# Tuning a nanobody against a CHC2-type zinc finger protein

The target is a zinc finger CHC2-type domain-containing protein from Paraburkholderia, possibly just one domain of it.

Target sequence: MPSDIIAVVSQFVSLQQGLRAYWGRCPFHDERGMTHFSVNPATQRFYCFGCGRGGGVDDFLRYIEERGKQR

Starting nanobody: QVQLVESGGGLVQAGGTLKLSCAASGSDIEFDLMAWYRQAPGKQRELVASINDVGNTNYADSVKGRFTISKDNAENTLYLRMNSLKPEDTAVYYCKAAVWDGPHVVHYWGQGTQVTVSS

The starting design sits on the target with all three binding loops. CDR1 lies against target Leu19, Arg20 and Trp23, CDR2 spans target Gln16, Trp23 and Met34, and CDR3 covers the target's strands around Tyr47. Numbering is sequential along each chain, not by an antibody scheme.

Every structure and outcome here is computed, and none is measured in the lab. Each step mutates the working design, the best nanobody so far.

## CDR3 on the target's strands

Problem 1: Trp100 hydrogen-bonds to target Ser38 and packs against Asn40, Arg45, Phe46 and Tyr47. Would Trp100→Asn make the modelled complex more or less stable?

Solution: Less stable. Asn keeps the Ser38 bond and adds a backbone bond to Asn40, but loses the packing. The broad ring probably supplies what a small amide cannot.

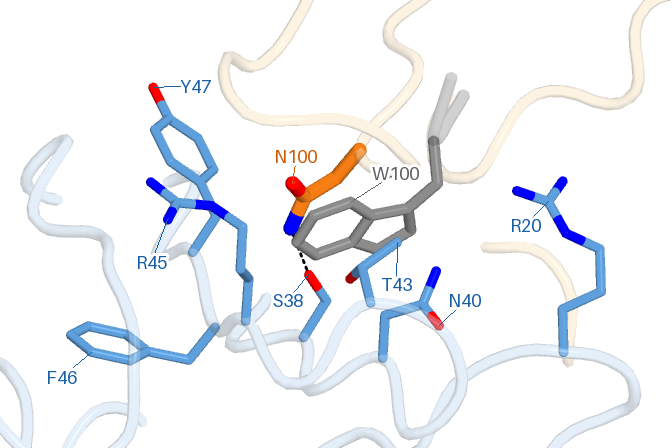
Trp100→Asn near target Ser38, Arg45 and Tyr47, with the old side chain gray, the new one orange and target residues blue. These views use one predicted model apiece and draw its polar contacts as dashes; the text counts only contacts that most of the models share.

## Around target Arg20 and Trp23

Problem 2: Asp32 forms a salt bridge with target Arg20 and touches Trp23, while Asn52 packs on target Trp23 and His36. Which way does Asp32→Thr + Asn52→Arg push predicted binding?

Solution: Downward. Arg hydrogen-bonds to target Thr35, but the salt bridge goes, along with Glu30's hold on target Leu19 and Arg20. Either mutation could be responsible.

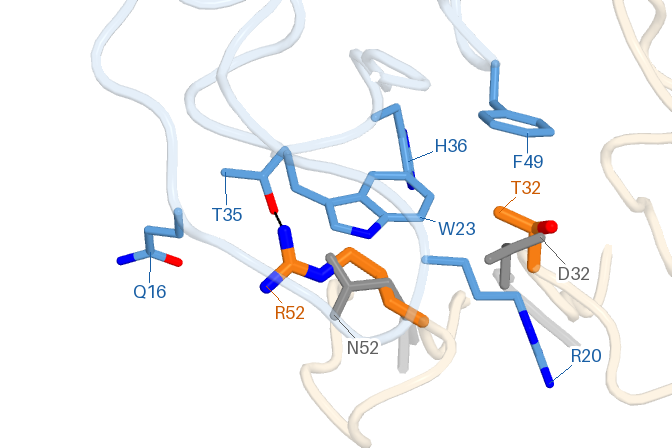
Asp32→Thr + Asn52→Arg near target Arg20, Trp23 and Thr35.

Problem 3: Leu33 rests on target Trp23, His36 and Phe49, and Ser50 grazes His36. What is the predicted outcome of Leu33→Val + Ser50→Thr?

Solution: Impaired binding. Val keeps the same partners and Thr hydrogen-bonds to His36, but binder His107 leaves Phe49 and Glu30 leaves target Leu19. The shorter Val may fill its space poorly, though it is not tested alone.

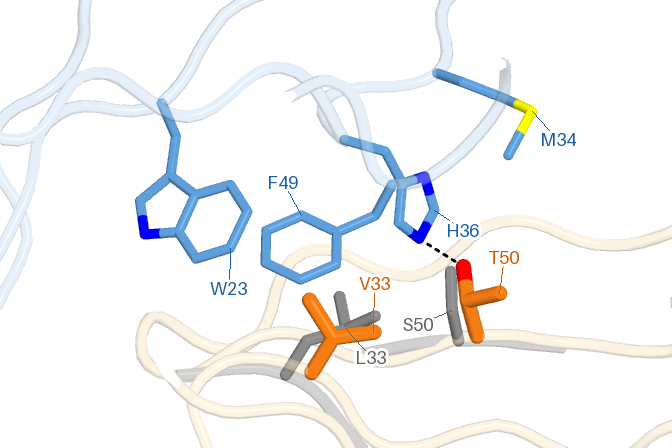
Leu33→Val + Ser50→Thr near target Trp23, His36 and Phe49.

Problem 4: Asp32 pairs with target Arg20, and Val54 touches target Gln16. Does Asp32→Leu + Val54→His gain or lose predicted affinity?

Solution: It loses a great deal. No reliable pose emerges, so lost charge and added bulk are only possible explanations.

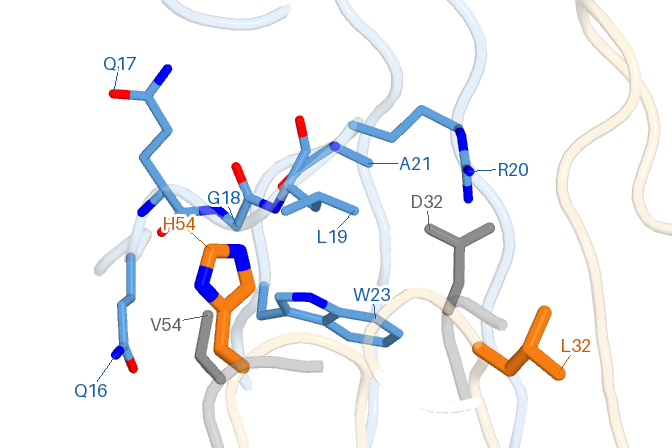
Asp32→Leu + Val54→His, laid onto the earlier design's pose, near target Gln16, Arg20 and Trp23.

Problem 5: Asp32 holds its salt bridge to target Arg20, while Gly102 brushes target Asn40 and Thr43. Is Asp32→Asn + Gly102→Glu expected to bind more or less tightly?

Solution: Much less tightly. Glu packs on Thr43, Asn touches only target Trp23, and binder Asp53 loses its bond to the target's Leu19 backbone. Neutralizing position 32 is a plausible cause, but so is replacing a flexible glycine.

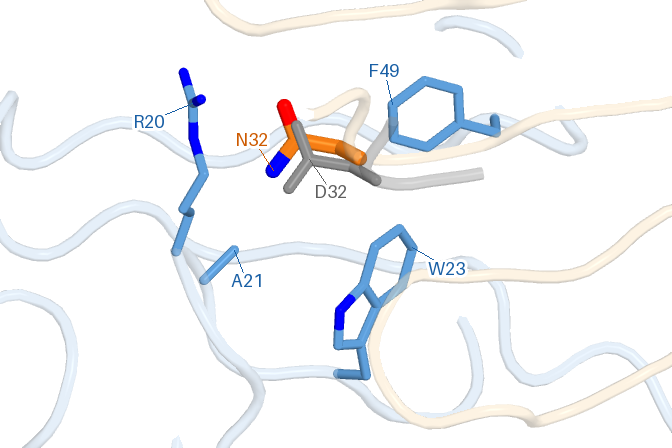
Asp32→Asn near target Arg20 and Trp23.

Problem 6: Val54 packs on target Gln16. How does Val54→Ala affect predicted affinity?

Solution: Affinity increases, and Ala54 joins the working design. It touches both Gln16 and target Trp23, while binder Asn52 gains hydrogen bonds to target Thr35. The smaller side chain seems to let CDR2 settle closer.

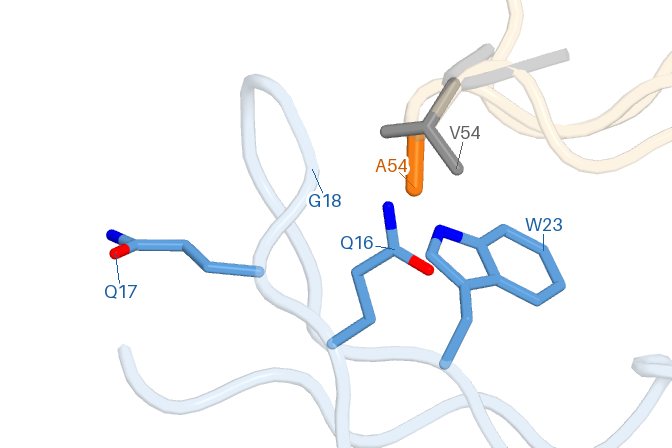
Val54→Ala near target Gln16 and Trp23.

Problem 7: Leu33 now touches target Trp23 and Phe49, and Val105 touches target Tyr47 and Phe49. Would Leu33→Phe + Val105→Ile stabilize or destabilize the modelled complex?

Solution: Stabilize it, and both are kept. Phe also reaches target His36, while Ile retains Val's partners. Larger nonpolar side chains may cover this aromatic patch better, though neither earns individual credit.

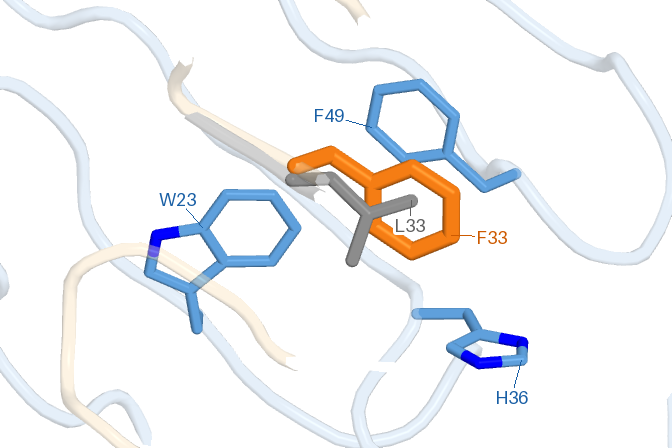
Leu33→Phe near target Trp23, His36 and Phe49.

Problem 8: Asp53 packs on target Gly18, Leu19 and Trp23, hydrogen-bonds to Trp23 and the Arg20 backbone, and forms a salt bridge with Arg20. In which direction does Asp53→Ser move predicted binding?

Solution: Upward, so Ser53 is carried forward. It gives up the salt bridge but keeps the Trp23 bond and bonds to the Leu19 backbone, while binder Asp32 packs on Arg20. A small hydroxyl may fit this loop better than another acid competing for one arginine.

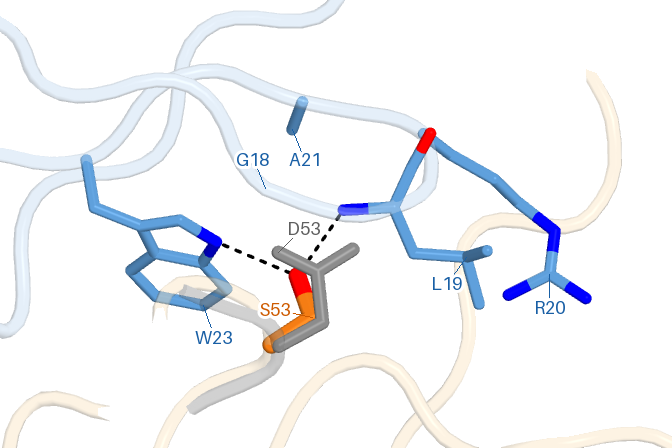
Asp53→Ser near target Leu19, Arg20 and Trp23.

## The target's Thr35 loop and aromatic patch

Problem 9: Asn52 packs on target Trp23 and hydrogen-bonds to Thr35's side chain and backbone. How would you characterize the predicted outcome of Asn52→Trp?

Solution: Badly impaired binding. Trp keeps the Thr35 bonds and spreads onto target His36, Phe37, Ser38 and Phe49, but binder Phe33 and Ser53 lose Trp23. Its bulk apparently dislodges its neighbors.

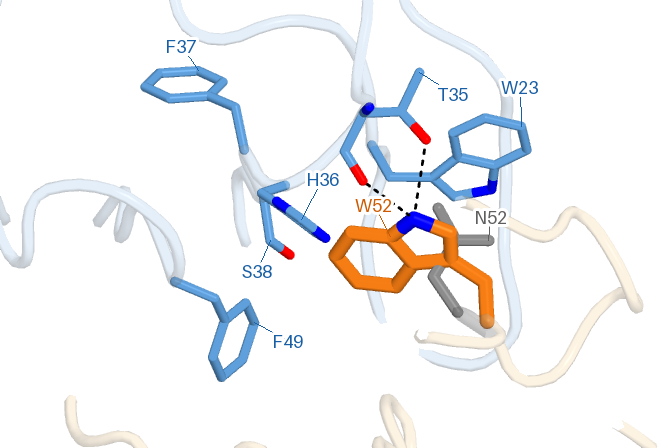
Asn52→Trp near target Trp23, Thr35 and His36.

Problem 10: Asn52 bonds to target Thr35, and Ile105 lies on target Tyr47 and Phe49. Does predicted affinity rise or fall with Asn52→Leu + Ile105→Leu?

Solution: It falls sharply, and the complex cannot be modelled with confidence. Leu cannot make Asn's side-chain hydrogen bonds, which may matter, but the two mutations cannot be separated here.

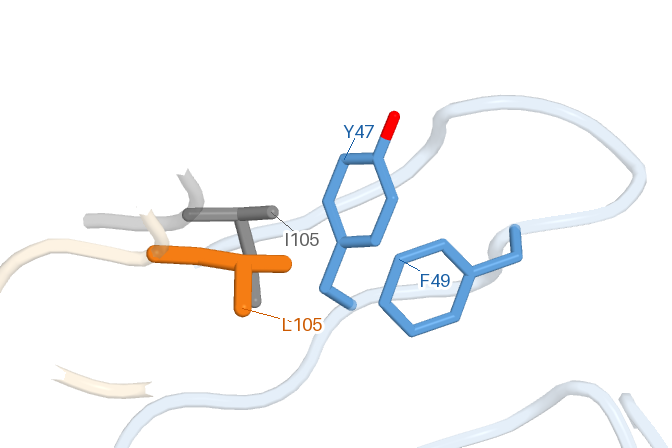
Ile105→Leu near target Tyr47 and Phe49.

Problem 11: Phe33 contacts target Trp23, His36 and Phe49. Should Phe33→Leu bind more or less tightly in the prediction?

Solution: About equally, so Phe stays. Leu loses His36 but keeps the other partners, suggesting that a sizable nonpolar side chain suffices.

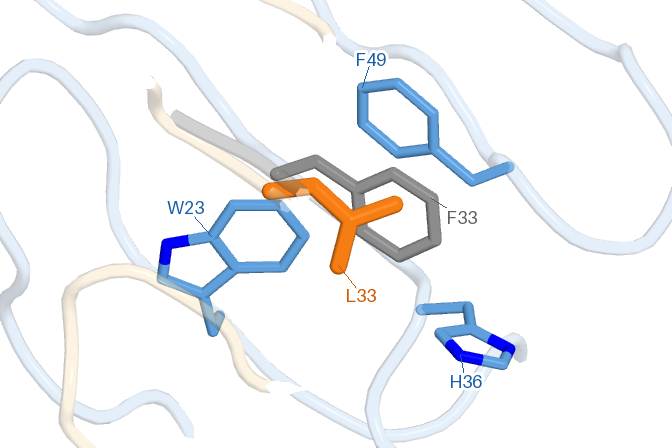
Phe33→Leu near target Trp23, His36 and Phe49.

Problem 12: Asn58 packs on target Met34 and hydrogen-bonds to Thr35's side chain and backbone. What does Asn58→Gln do to computed affinity?

Solution: Affinity decreases. Gln bonds to target His36 instead, and binder Asn52 and Asn56 lose their own Thr35 contacts. One extra carbon seems enough to upset the network.

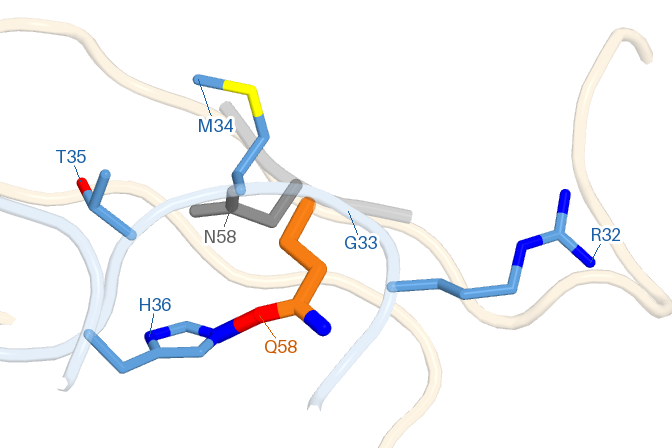
Asn58→Gln near target Met34, Thr35 and His36.

## The CDR1 edge and the CDR2 face

Problem 13: Ile29 only skims target Arg20. Would Ile29→Asp leave the modelled complex more or less stable?

Solution: About equally stable, and Ile stays. Asp also just skims Arg20, probably too peripheral to benefit from its charge.

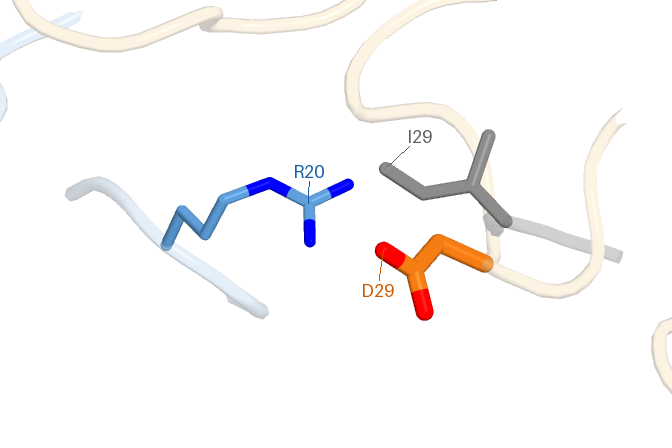
Ile29→Asp near target Arg20.

Problem 14: Glu30 packs on target Leu19 and makes a backbone bond to Arg20, while Asn52 bonds to target Thr35. Where does Glu30→Asp + Asn52→Leu send predicted binding?

Solution: Far downward. Asp keeps Glu's contacts, but Leu loses the Thr35 bonds, and binder Ser53 and Ala54 shed contacts too. That points toward Leu52 without proving it.

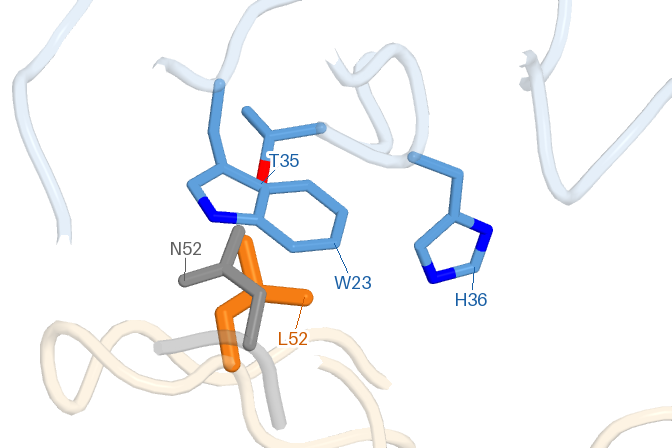
Asn52→Leu near target Trp23, Thr35 and His36.

Problem 15: Ile29 sits at the fringe of target Arg20. What binding outcome is predicted for Ile29→Tyr?

Solution: Essentially unchanged binding, so Ile remains. Tyr hardly reaches Arg20 either, consistent with a position outside the main interface.

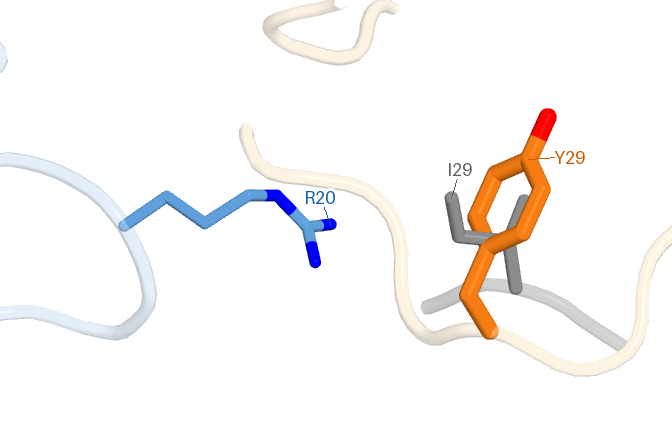
Ile29→Tyr near target Arg20.

Problem 16: Asn52 sits between target Trp23 and Thr35. Does Asn52→Phe gain or lose modelled affinity?

Solution: It loses heavily. Phe packs on Trp23, Thr35 and His36 without hydrogen bonds, and binder Asp32, Phe33 and Ser53 each lose packing. As with Trp, crowding is the likely problem.

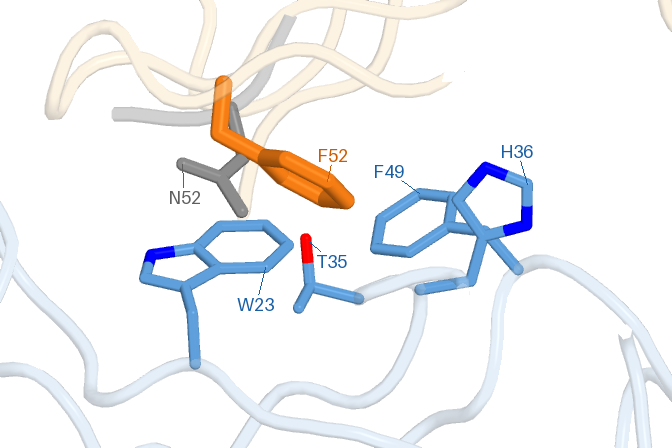
Asn52→Phe near target Trp23, Thr35 and His36.

Problem 17: Asn56 hydrogen-bonds to target Gln16 and touches Thr35. Is Asn56→Tyr predicted to bind more or less tightly?

Solution: Less tightly. Tyr touches both residues but loses the hydrogen bond, which packing apparently cannot replace.

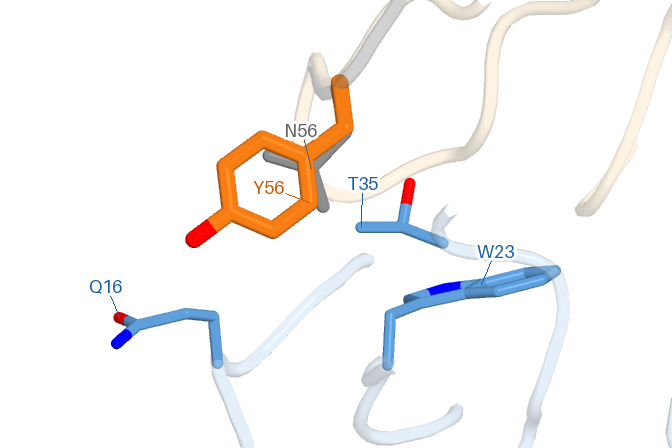
Asn56→Tyr near target Gln16 and Thr35.

## Contacts with target Phe49 and Met34

Problem 18: Ile105 packs on target Tyr47 and Phe49. What effect does Ile105→Val have on predicted affinity?

Solution: No discernible effect, and Ile stays. Val reaches both rings. Each mutation from step 7 can thus be undone singly at no clear cost, leaving the source of that gain unresolved.

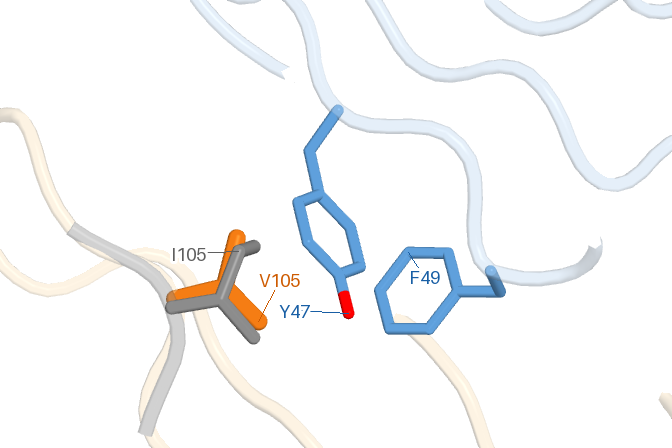
Ile105→Val near target Tyr47 and Phe49.

Problem 19: Phe33 contacts target Trp23, His36 and Phe49, while Asn58 touches target Met34 and bonds to Thr35. Would Phe33→Val + Asn58→Leu make the modelled complex more or less stable?

Solution: Far less stable. Val loses Trp23, and Leu packs on Met34, Thr35 and His36 without hydrogen bonds. Binder Asn52 switches from Thr35 to His36, echoing the disruption in step 12, though both mutations may contribute.

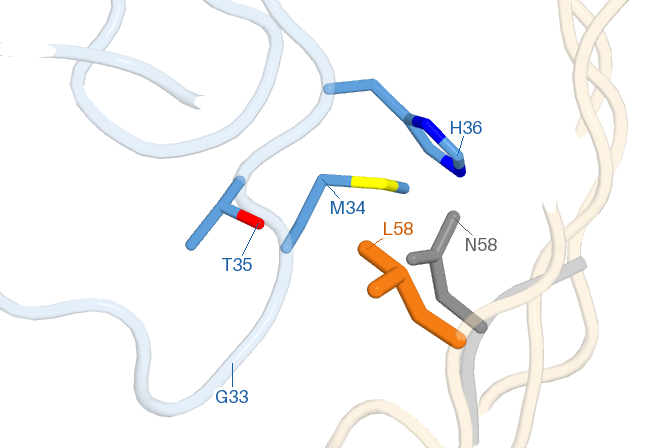
Asn58→Leu near target Met34, Thr35 and His36.

## What this target wants

The best design comes from step 8 and carries Leu33→Phe + Asp53→Ser + Val54→Ala + Val105→Ile. Its interface is confidently modelled, and its predicted binding is far better than at the start.

Final nanobody: QVQLVESGGGLVQAGGTLKLSCAASGSDIEFDFMAWYRQAPGKQRELVASINSAGNTNYADSVKGRFTISKDNAENTLYLRMNSLKPEDTAVYYCKAAVWDGPHIVHYWGQGTQVTVSS

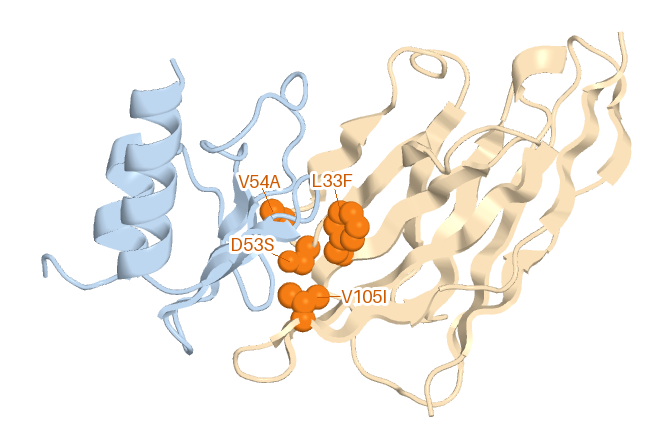
The final complex, with the target pale blue, the binder pale orange and side chains that differ from the start as orange spheres.

The predictions favor nonpolar cover for the target's strands: Trp at binder position 100, Phe or Leu at 33 against target Trp23 and Phe49, and Ile or Val at 105 against target Tyr47 and Phe49.

In CDR2 they favor compact, mostly polar side chains. Asn52 and Asn58 bond to target Thr35, Asn56 to target Gln16, and Ser53 to target Leu19 and Trp23, with little Ala54 alongside. Asp32 looks worth keeping for its salt bridge to target Arg20, although it is only ever replaced alongside another mutation. Binder position 29 appears tolerant.

They argue against shrinking Trp100, lengthening Asn58 and putting bulky or greasy residues in place of the CDR2 asparagines, above all Asn52. On this surface, extra contacts can cost more than they bring when they disturb the neighbors.